We start from a helical minibinder of 63 residues, and its target is a type III chaperone from Vibrio. How this design sits on the chaperone is uncertain, since the prediction does not settle on a trustworthy placement. Every structure and every effect on binding here is computed, presumably a sensible estimate, and none has been measured.

Here is the target: MVNGFISTLLNDFAKRCQIETLEFDEEGCCRLIIDNEVAITLRTNEEKLTLIGLISGEKPHPDVYFQHMKAALTKDEPYVCWDEDAGYIGFIHIHQTMLTETYFETSIAQFVDWLKLSASPQEQAMQEQTQTIDAAQFATLRV

And here is the starting binder: NEEILYAIQEKYEAFVKEKGGKASLNSFEQNMFFDKEAKRELRKSFSLKEIYDGLKEFKKMQQ

Backbone model:
Amino acid sequence: MVNGFISTLLNDFAKRCQIETLEFDEEGCCRLIIDNEVAITLRTNEEKLTLIGLISGEKPHPDVYFQHMKAALTKDEPYVCWDEDAGYIGFIHIHQTMLTETYFETSIAQFVDWLKLSASPQEQAMQEQTQTIDAAQFATLRV
Amino acid sequence: NEEILYAIQEKYEAFVKEKGGKASLNSFEQNMFFDKEAKRELRKSFSLKEIYDGLKEFKKMQQ
Repeated sequence: MVNGFISTLLNDFAKRCQIETLEFDEEGCCRLIIDNEVAITLRTNEEKLTLIGLISGEKPHPDVYFQHMKAALTKDEPYVCWDEDAGYIGFIHIHQTMLTETYFETSIAQFVDWLKLSASPQEQAMQEQTQTIDAAQFATLRV
Repeated sequence: NEEILYAIQEKYEAFVKEKGGKASLNSFEQNMFFDKEAKRELRKSFSLKEIYDGLKEFKKMQQ
């Protein structure tokens, strides 16, 4: 069942991005390809928004998986999973009580950036860089 | 790699036949990325990496 509040957030997000209509389907999913390269699903139920994204079609090395799960537990980064049907995916749950127009937008932007960096073969150097990348997002939040 | 492109072309043609005028390259791409059933037959012969890389190449060839 689609959440009316979260649906409103999606619609307002689409307007600000000058995208045509974005809607959740009957399953509560909205599927996007961002920047012509990043595939994500927004999934809603009555209580939460879940961001789900494809990192790669390649099964991660155990060390990469372990580092991602450690970061999820210690730095509030997305969780990861290898799924034989979907690939190496990342996801994060956001309870509706945390959602504002700003939080919705920044969470998606941060998730997209995280997916791009996690797909990179130079993941180690890029992880250090992600700790300093929020300047553009901070500028948006100031408004 | 040409084998995956041929297989994707066949899937695209079937998709177009089924969807008719509603079919587009973007909607096909979304279907292949997000629908487990759409990939099921290809997965018997190809890895997910091969399918996803093949889709990107297929999209370029349609431009």

We go through a ranked series of candidates, comparing each with the parent, meaning the best design up to that point. All substitutions are in the binder.

## Aspartate at 29

We begin in helix 2 with p.Glu29Asp, and predicted affinity falls. The side chain keeps its negative charge and becomes one carbon shorter. Neither version is placed reliably, so contacts cannot explain the difference, and the starting design remains the parent.

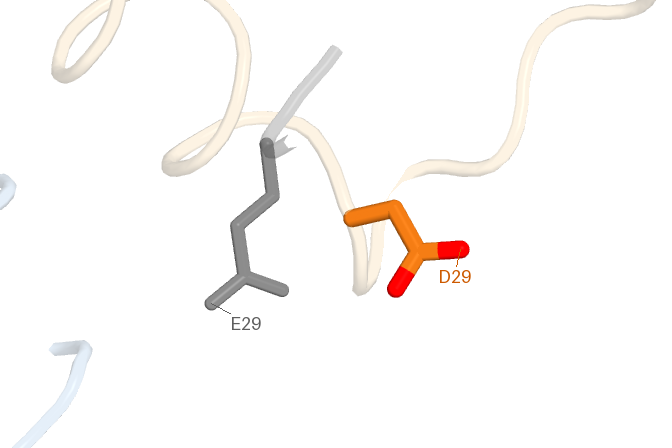
In p.Glu29Asp, with the parent laid onto the candidate's pose, the old side chain is gray and the new one orange, while target residues, blue in these close-ups, are too distant to be drawn. The close-ups each come from a single predicted structure, whose polar contacts are dashed; the text follows the consensus of the predictions, so the two can differ.

## Tyrosine at 43

With p.Arg43Tyr, in helix 3, predicted affinity falls too. A flexible, positive side chain gives way to a neutral aromatic ring, but the placement is still too uncertain to tell us what either meets. We keep the arginine.

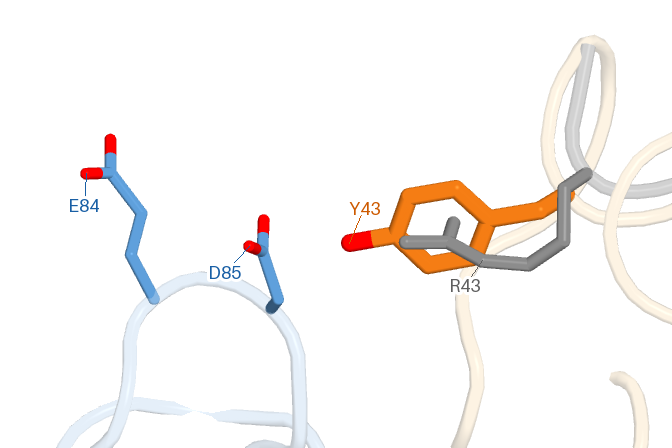
Here is p.Arg43Tyr beside target Glu84 and Asp85, with the parent laid onto the candidate's pose.

## Lysine at 43

At the same position, p.Arg43Lys leaves predicted affinity about level. Lysine preserves the positive charge, and the binder still lacks a dependable position on the target. The parent stays as it is.

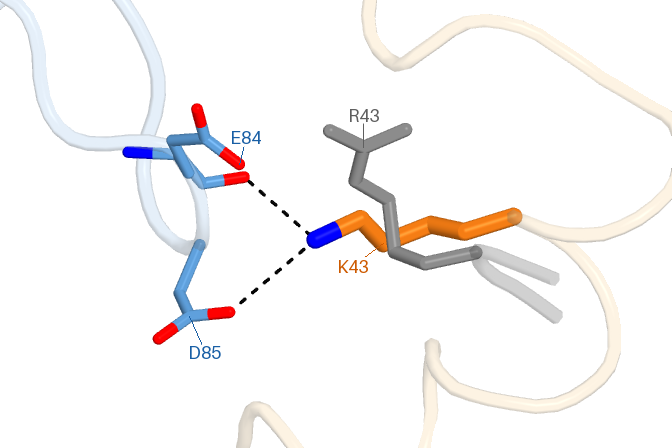
This view shows p.Arg43Lys with target Glu84 and Asp85.

## Arginine at 56

Now we move to helix 4 for p.Lys56Arg, and predicted affinity rises. We also get a placement we can interpret: binder Arg56 rests against target Glu37, a strand residue, and hydrogen-bonds to its backbone. Both side chains are positive, so the advantage probably comes from arginine's longer reach and its broad group of hydrogen-bond donors. This candidate becomes the parent.

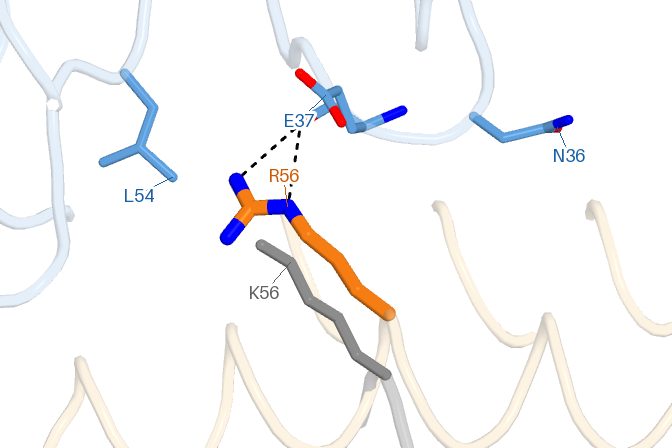
Target Asn36, Glu37 and Leu54 are drawn around p.Lys56Arg.

## Arginine at 39

The same exchange in helix 3, p.Lys39Arg, makes predicted affinity rise again. The lysine only grazes target Asp85, whereas the arginine hydrogen-bonds to the backbone of that loop residue. Elsewhere, binder Glu29 eases away from target Ile33, a loss the new bond apparently outweighs. We carry Arg39 forward along with Arg56.

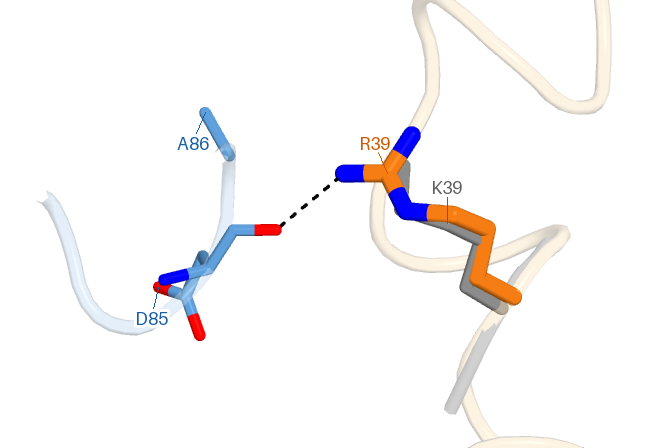
We see p.Lys39Arg next to target Asp85 and Ala86.

## Threonine at 49

Predicted affinity falls sharply with p.Lys49Thr, in helix 4. The lysine lies along the target loop at Gly57 and Glu58, which the short, branched threonine scarcely reaches. Losing that reach, and a positive charge near a glutamate, is the likely cost. Binder Glu29 settles back against target Ile33 without making up for it, and we keep Lys49.

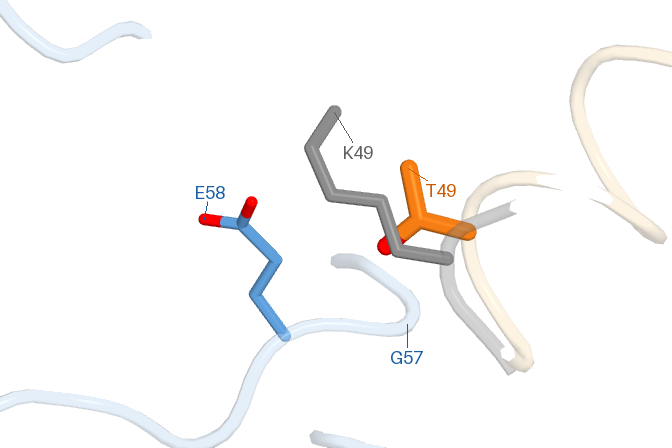
Target Gly57 and Glu58 accompany p.Lys49Thr.

## Asparagine at 34

Next is p.Phe34Asn in helix 2, and predicted affinity falls a long way. The parent's ring covers a patch of target strands formed by Arg31, Leu32, Ile33, Ala39 and Ile40. That surface is largely nonpolar, and a small polar amide is presumably a poor cover for it. The candidate can no longer be placed reliably, so we set it aside.

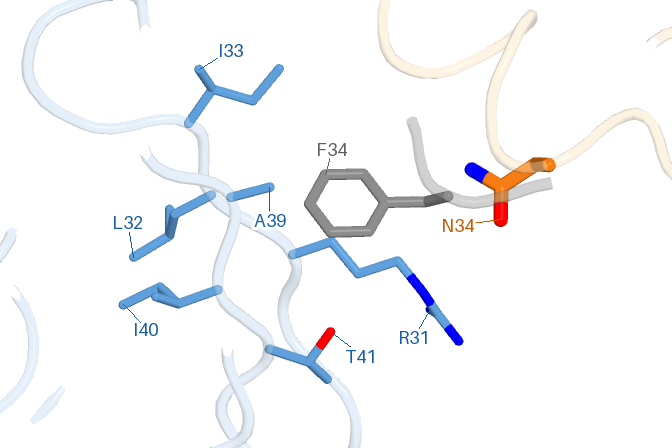
Laid onto the parent's pose, p.Phe34Asn appears with target Arg31, Leu32, Ile33, Ala39, Ile40 and Thr41.

## Glycine at 59

Removing a helix 4 side chain with p.Lys59Gly brings a large fall in predicted affinity. The lysine leans on target Asn36 and hydrogen-bonds to it; with glycine, the binder's placement becomes uncertain. Glycine also tends to loosen helices, so both lost contact and a less stable helix may contribute. Lys59 stays.

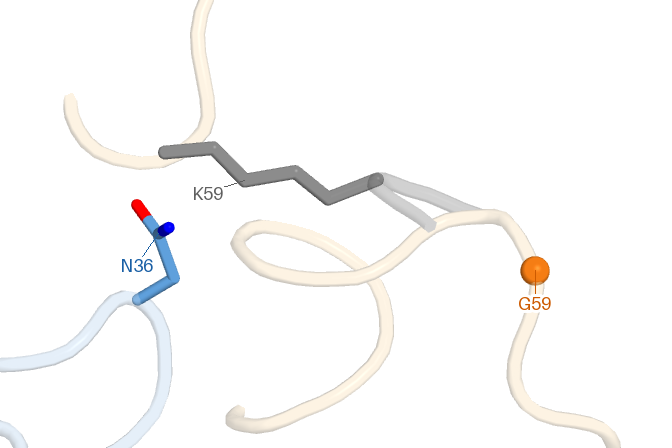
Here p.Lys59Gly is overlaid on the parent's pose beside target Asn36.

## Glutamate at 48

Also in helix 4, p.Leu48Glu makes predicted affinity fall steeply. The leucine nestles against target Gly57 and Asp85, while the glutamate version has no dependable placement. A plausible reading is that we have traded nonpolar packing for a negative charge beside an acidic target loop. The parent is unchanged.

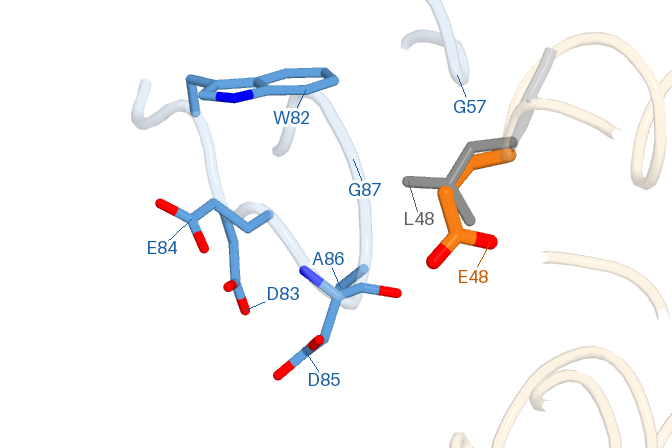
On the parent's pose, p.Leu48Glu is shown with target Gly57 and the stretch from Trp82 to Gly87.

## Aspartate at 34

We return to helix 2 with p.Phe34Asp, and predicted affinity falls heavily. The ring that spans the target strands around Ile33 and Ile40 is gone, and so is a clear placement. Aspartate is probably too short to fill the space, and burying its charge there would be costly. We keep the phenylalanine.

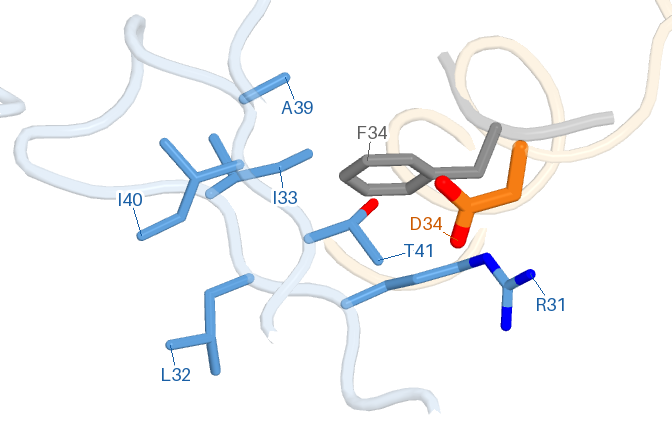
Target Arg31 to Ile33 and Ala39 to Thr41 surround p.Phe34Asp, laid onto the parent's pose.

## Tyrosine at 56

For p.Arg56Tyr, in helix 4, the fall in predicted affinity is large. Arginine lies against target Glu37 and bonds to its backbone, and with tyrosine the complex is uncertain again. Lysine also fares worse in prediction here, which suggests that neither bulk nor charge alone replaces arginine's shape and donors. Arg56 remains.

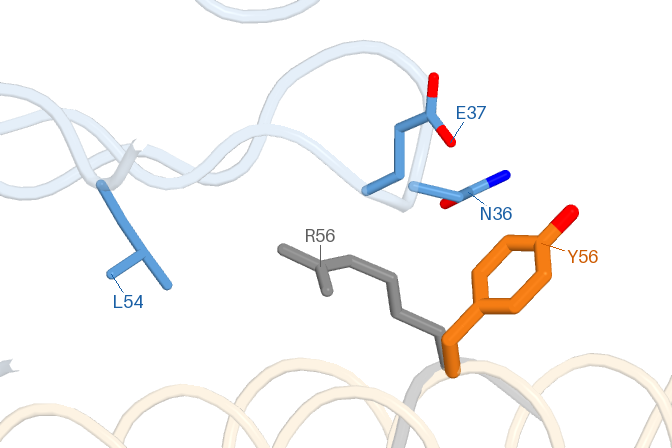
This overlay on the parent's pose shows p.Arg56Tyr with target Asn36, Glu37 and Leu54.

## Glutamine at 29

With p.Glu29Gln, in helix 2, predicted affinity rises sharply. The contacts do little to explain it: glutamate brushes target Ile33, glutamine brushes Ile33 and Asn36, and binder Lys59 actually loses its hydrogen bond to target Asn36. Perhaps it helps to remove a negative charge facing an acidic target. That would fit aspartate, which keeps the charge and brings no benefit, though in a different parent. This candidate is our new parent.

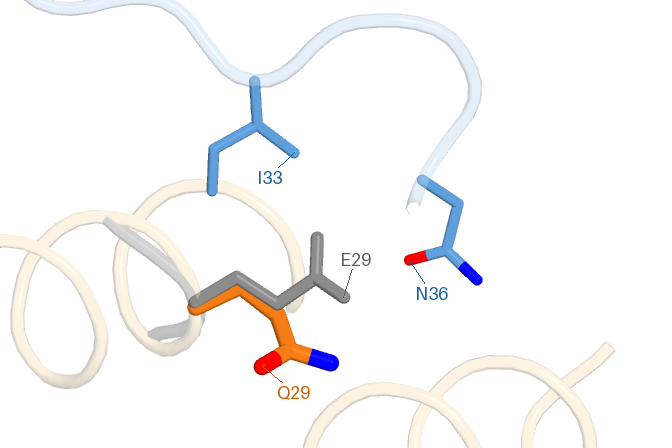
We see p.Glu29Gln with target Ile33 and Asn36.

## Glycine at 59, alongside Gln29

In this parent, p.Lys59Gly again makes predicted affinity fall steeply. The lysine now rests on target Asn36 without a hydrogen bond, yet removing it still leaves the placement in doubt. So that bond is unlikely to be the whole story, and packing or helix stability may matter more. We retain the lysine.

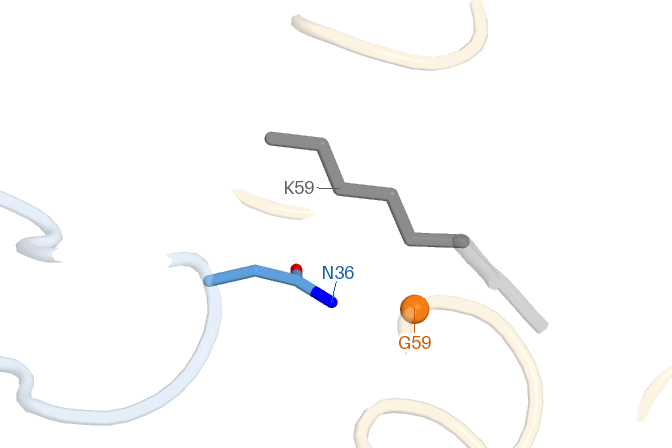
Target Asn36 is drawn beside p.Lys59Gly, laid onto the parent's pose.

## Glutamate at 34

Predicted affinity falls far below the parent's with p.Phe34Glu. Glutamate reaches further than aspartate, but it too leaves the binder without a clear seat. Asparagine, which is neutral, fares similarly, so the common problem seems to be the loss of a large nonpolar ring over the target strands. Phe34 stays.

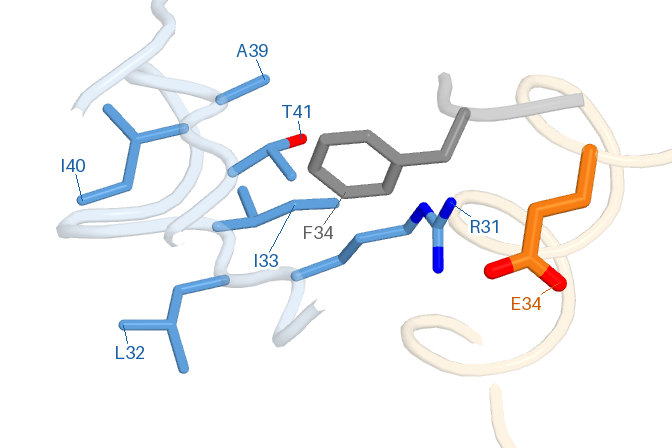
Here p.Phe34Glu is laid onto the parent's pose among target Arg31 to Ile33 and Ala39 to Thr41.

## Aspartate at 48

The substitution p.Leu48Asp gives a large fall in predicted affinity. In this parent the leucine fits against target Gly57, Asp85 and Ala86, and the candidate cannot be positioned with confidence. As with glutamate, lost packing and repulsion from target Asp85 are both plausible, and we cannot separate them. We keep the leucine.

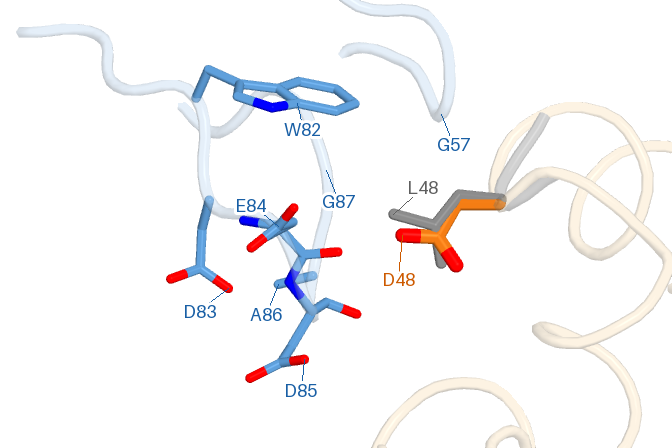
Target Gly57 and Trp82 through Gly87 frame p.Leu48Asp on the parent's pose.

## Lysine at 43, in the current parent

We revisit p.Arg43Lys, and this time predicted affinity falls sharply. The arginine only skims target Glu84, so its contacts do not account for the size of the fall or for the placement becoming uncertain. Recall that this substitution makes little difference in the starting design, which has no reliable placement to lose. An outcome can depend on the parent, and here we keep Arg43.

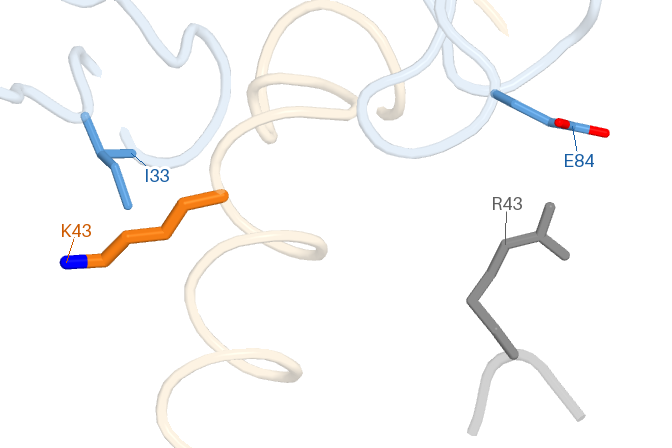
Overlaid on the parent's pose, p.Arg43Lys appears with target Ile33 and Glu84.

## Arginine at 36

With p.Lys36Arg, in helix 3, predicted affinity holds roughly steady. Either side chain sits against target Asp85 and forms a salt bridge with it. Positive charge seems to be what counts here, and lysine already supplies it, so the parent stays.

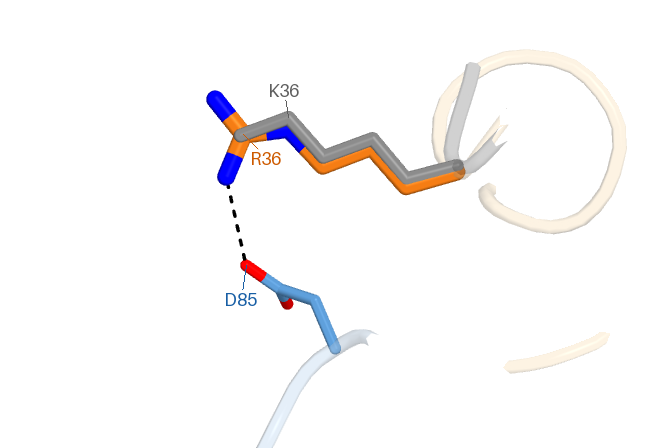
This view shows p.Lys36Arg beside target Asp85.

## Glutamate at 33

In helix 2, p.Phe33Glu makes predicted affinity fall a long way. The binder's ring touches target Ile33, Ala39 and Leu54, of which glutamate keeps only Leu54. The change also spreads: binder Phe34 lifts off target Leu32 and Ile33, and binder Lys49 off target Gly57.

In exchange, binder Asn26 meets target Ile33 and hydrogen-bonds to target Asn36, while binder Gln29 bonds to the backbone of target Glu37. These gains apparently cannot repay the lost nonpolar packing, and we set the candidate aside.

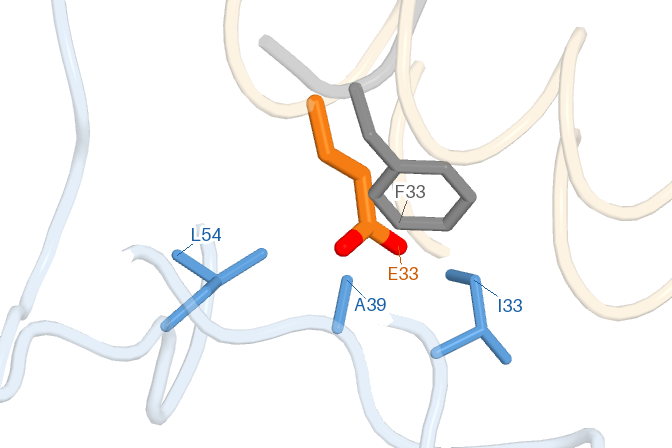
Target Ile33, Ala39 and Leu54 are drawn around p.Phe33Glu.

## Threonine at 33

Predicted affinity also falls with p.Phe33Thr, though less severely. Threonine holds on to target Ile33 but gives up Ala39 and Leu54. Binder Gln29 now presses on target Ile33 and hydrogen-bonds to target Asn36, while binder Arg56 loses its bond to the backbone of target Glu37. A small neutral residue probably disturbs this greasy patch less than a charge does, yet covers less of it than a ring. We keep Phe33.

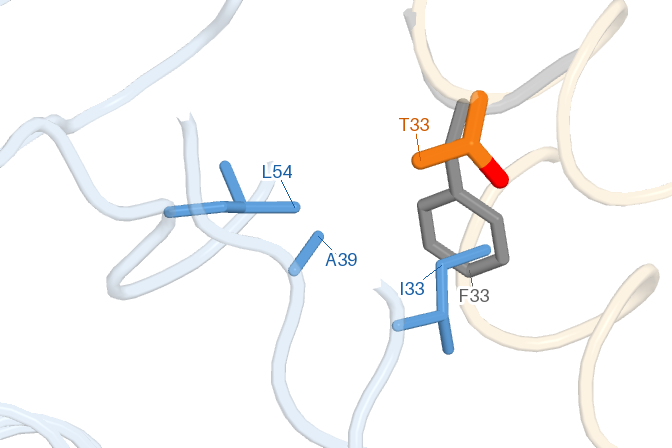
We see p.Phe33Thr with target Ile33, Ala39 and Leu54.

## The design and its target

The best design of the series carries p.Glu29Gln, p.Lys39Arg and p.Lys56Arg. Its predicted affinity is far above that of the start, and its interface is modelled with confidence.

Here is its sequence: NEEILYAIQEKYEAFVKEKGGKASLNSFQQNMFFDKEARRELRKSFSLKEIYDGLREFKKMQQ

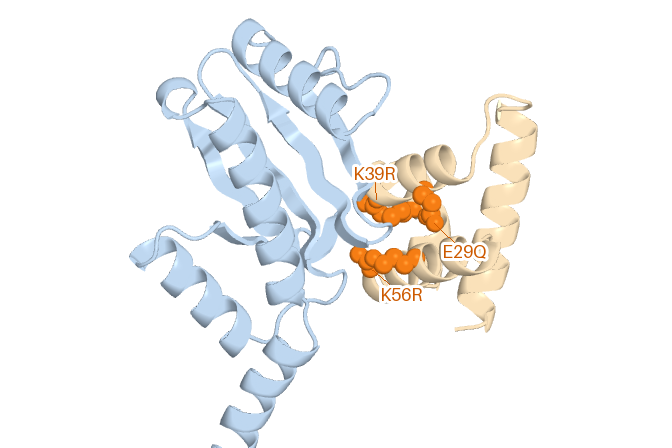
The whole complex is shown with the target pale blue, the binder pale orange, and the side chains that differ from the start as orange spheres.

So what does this target want from a binder? The predictions favor large nonpolar side chains over its strands, with binder Phe33 on target Ile33, Ala39 and Leu54, and binder Phe34 across target Arg31 to Ile33, Ala39 and Ile40. At the target's Gly57 loop, they favor a nonpolar leucine at binder position 48 and a long lysine at 49, whose backbone also hydrogen-bonds to that of Gly57. Binder Tyr52 lies against target Leu54, Gly57 and Ala86 and bonds to the Ala86 backbone, and binder Gln30 bonds to the backbone of target Arg31, though no candidate tests either position.

Around this core, the predictions favor long, positive side chains. Binder positions 39 and 56 prefer arginine, which reaches the target backbone at Asp85 and Glu37 respectively, while position 36 takes lysine or arginine for its salt bridge. They also favor keeping binder Arg43 and Lys59 and having neutral glutamine at 29, for less certain reasons. What they disfavor in the binder is an acid at 29, 33, 34 or 48, a small polar residue in place of either phenylalanine at 33 and 34, and a shortened side chain at 49 or 59.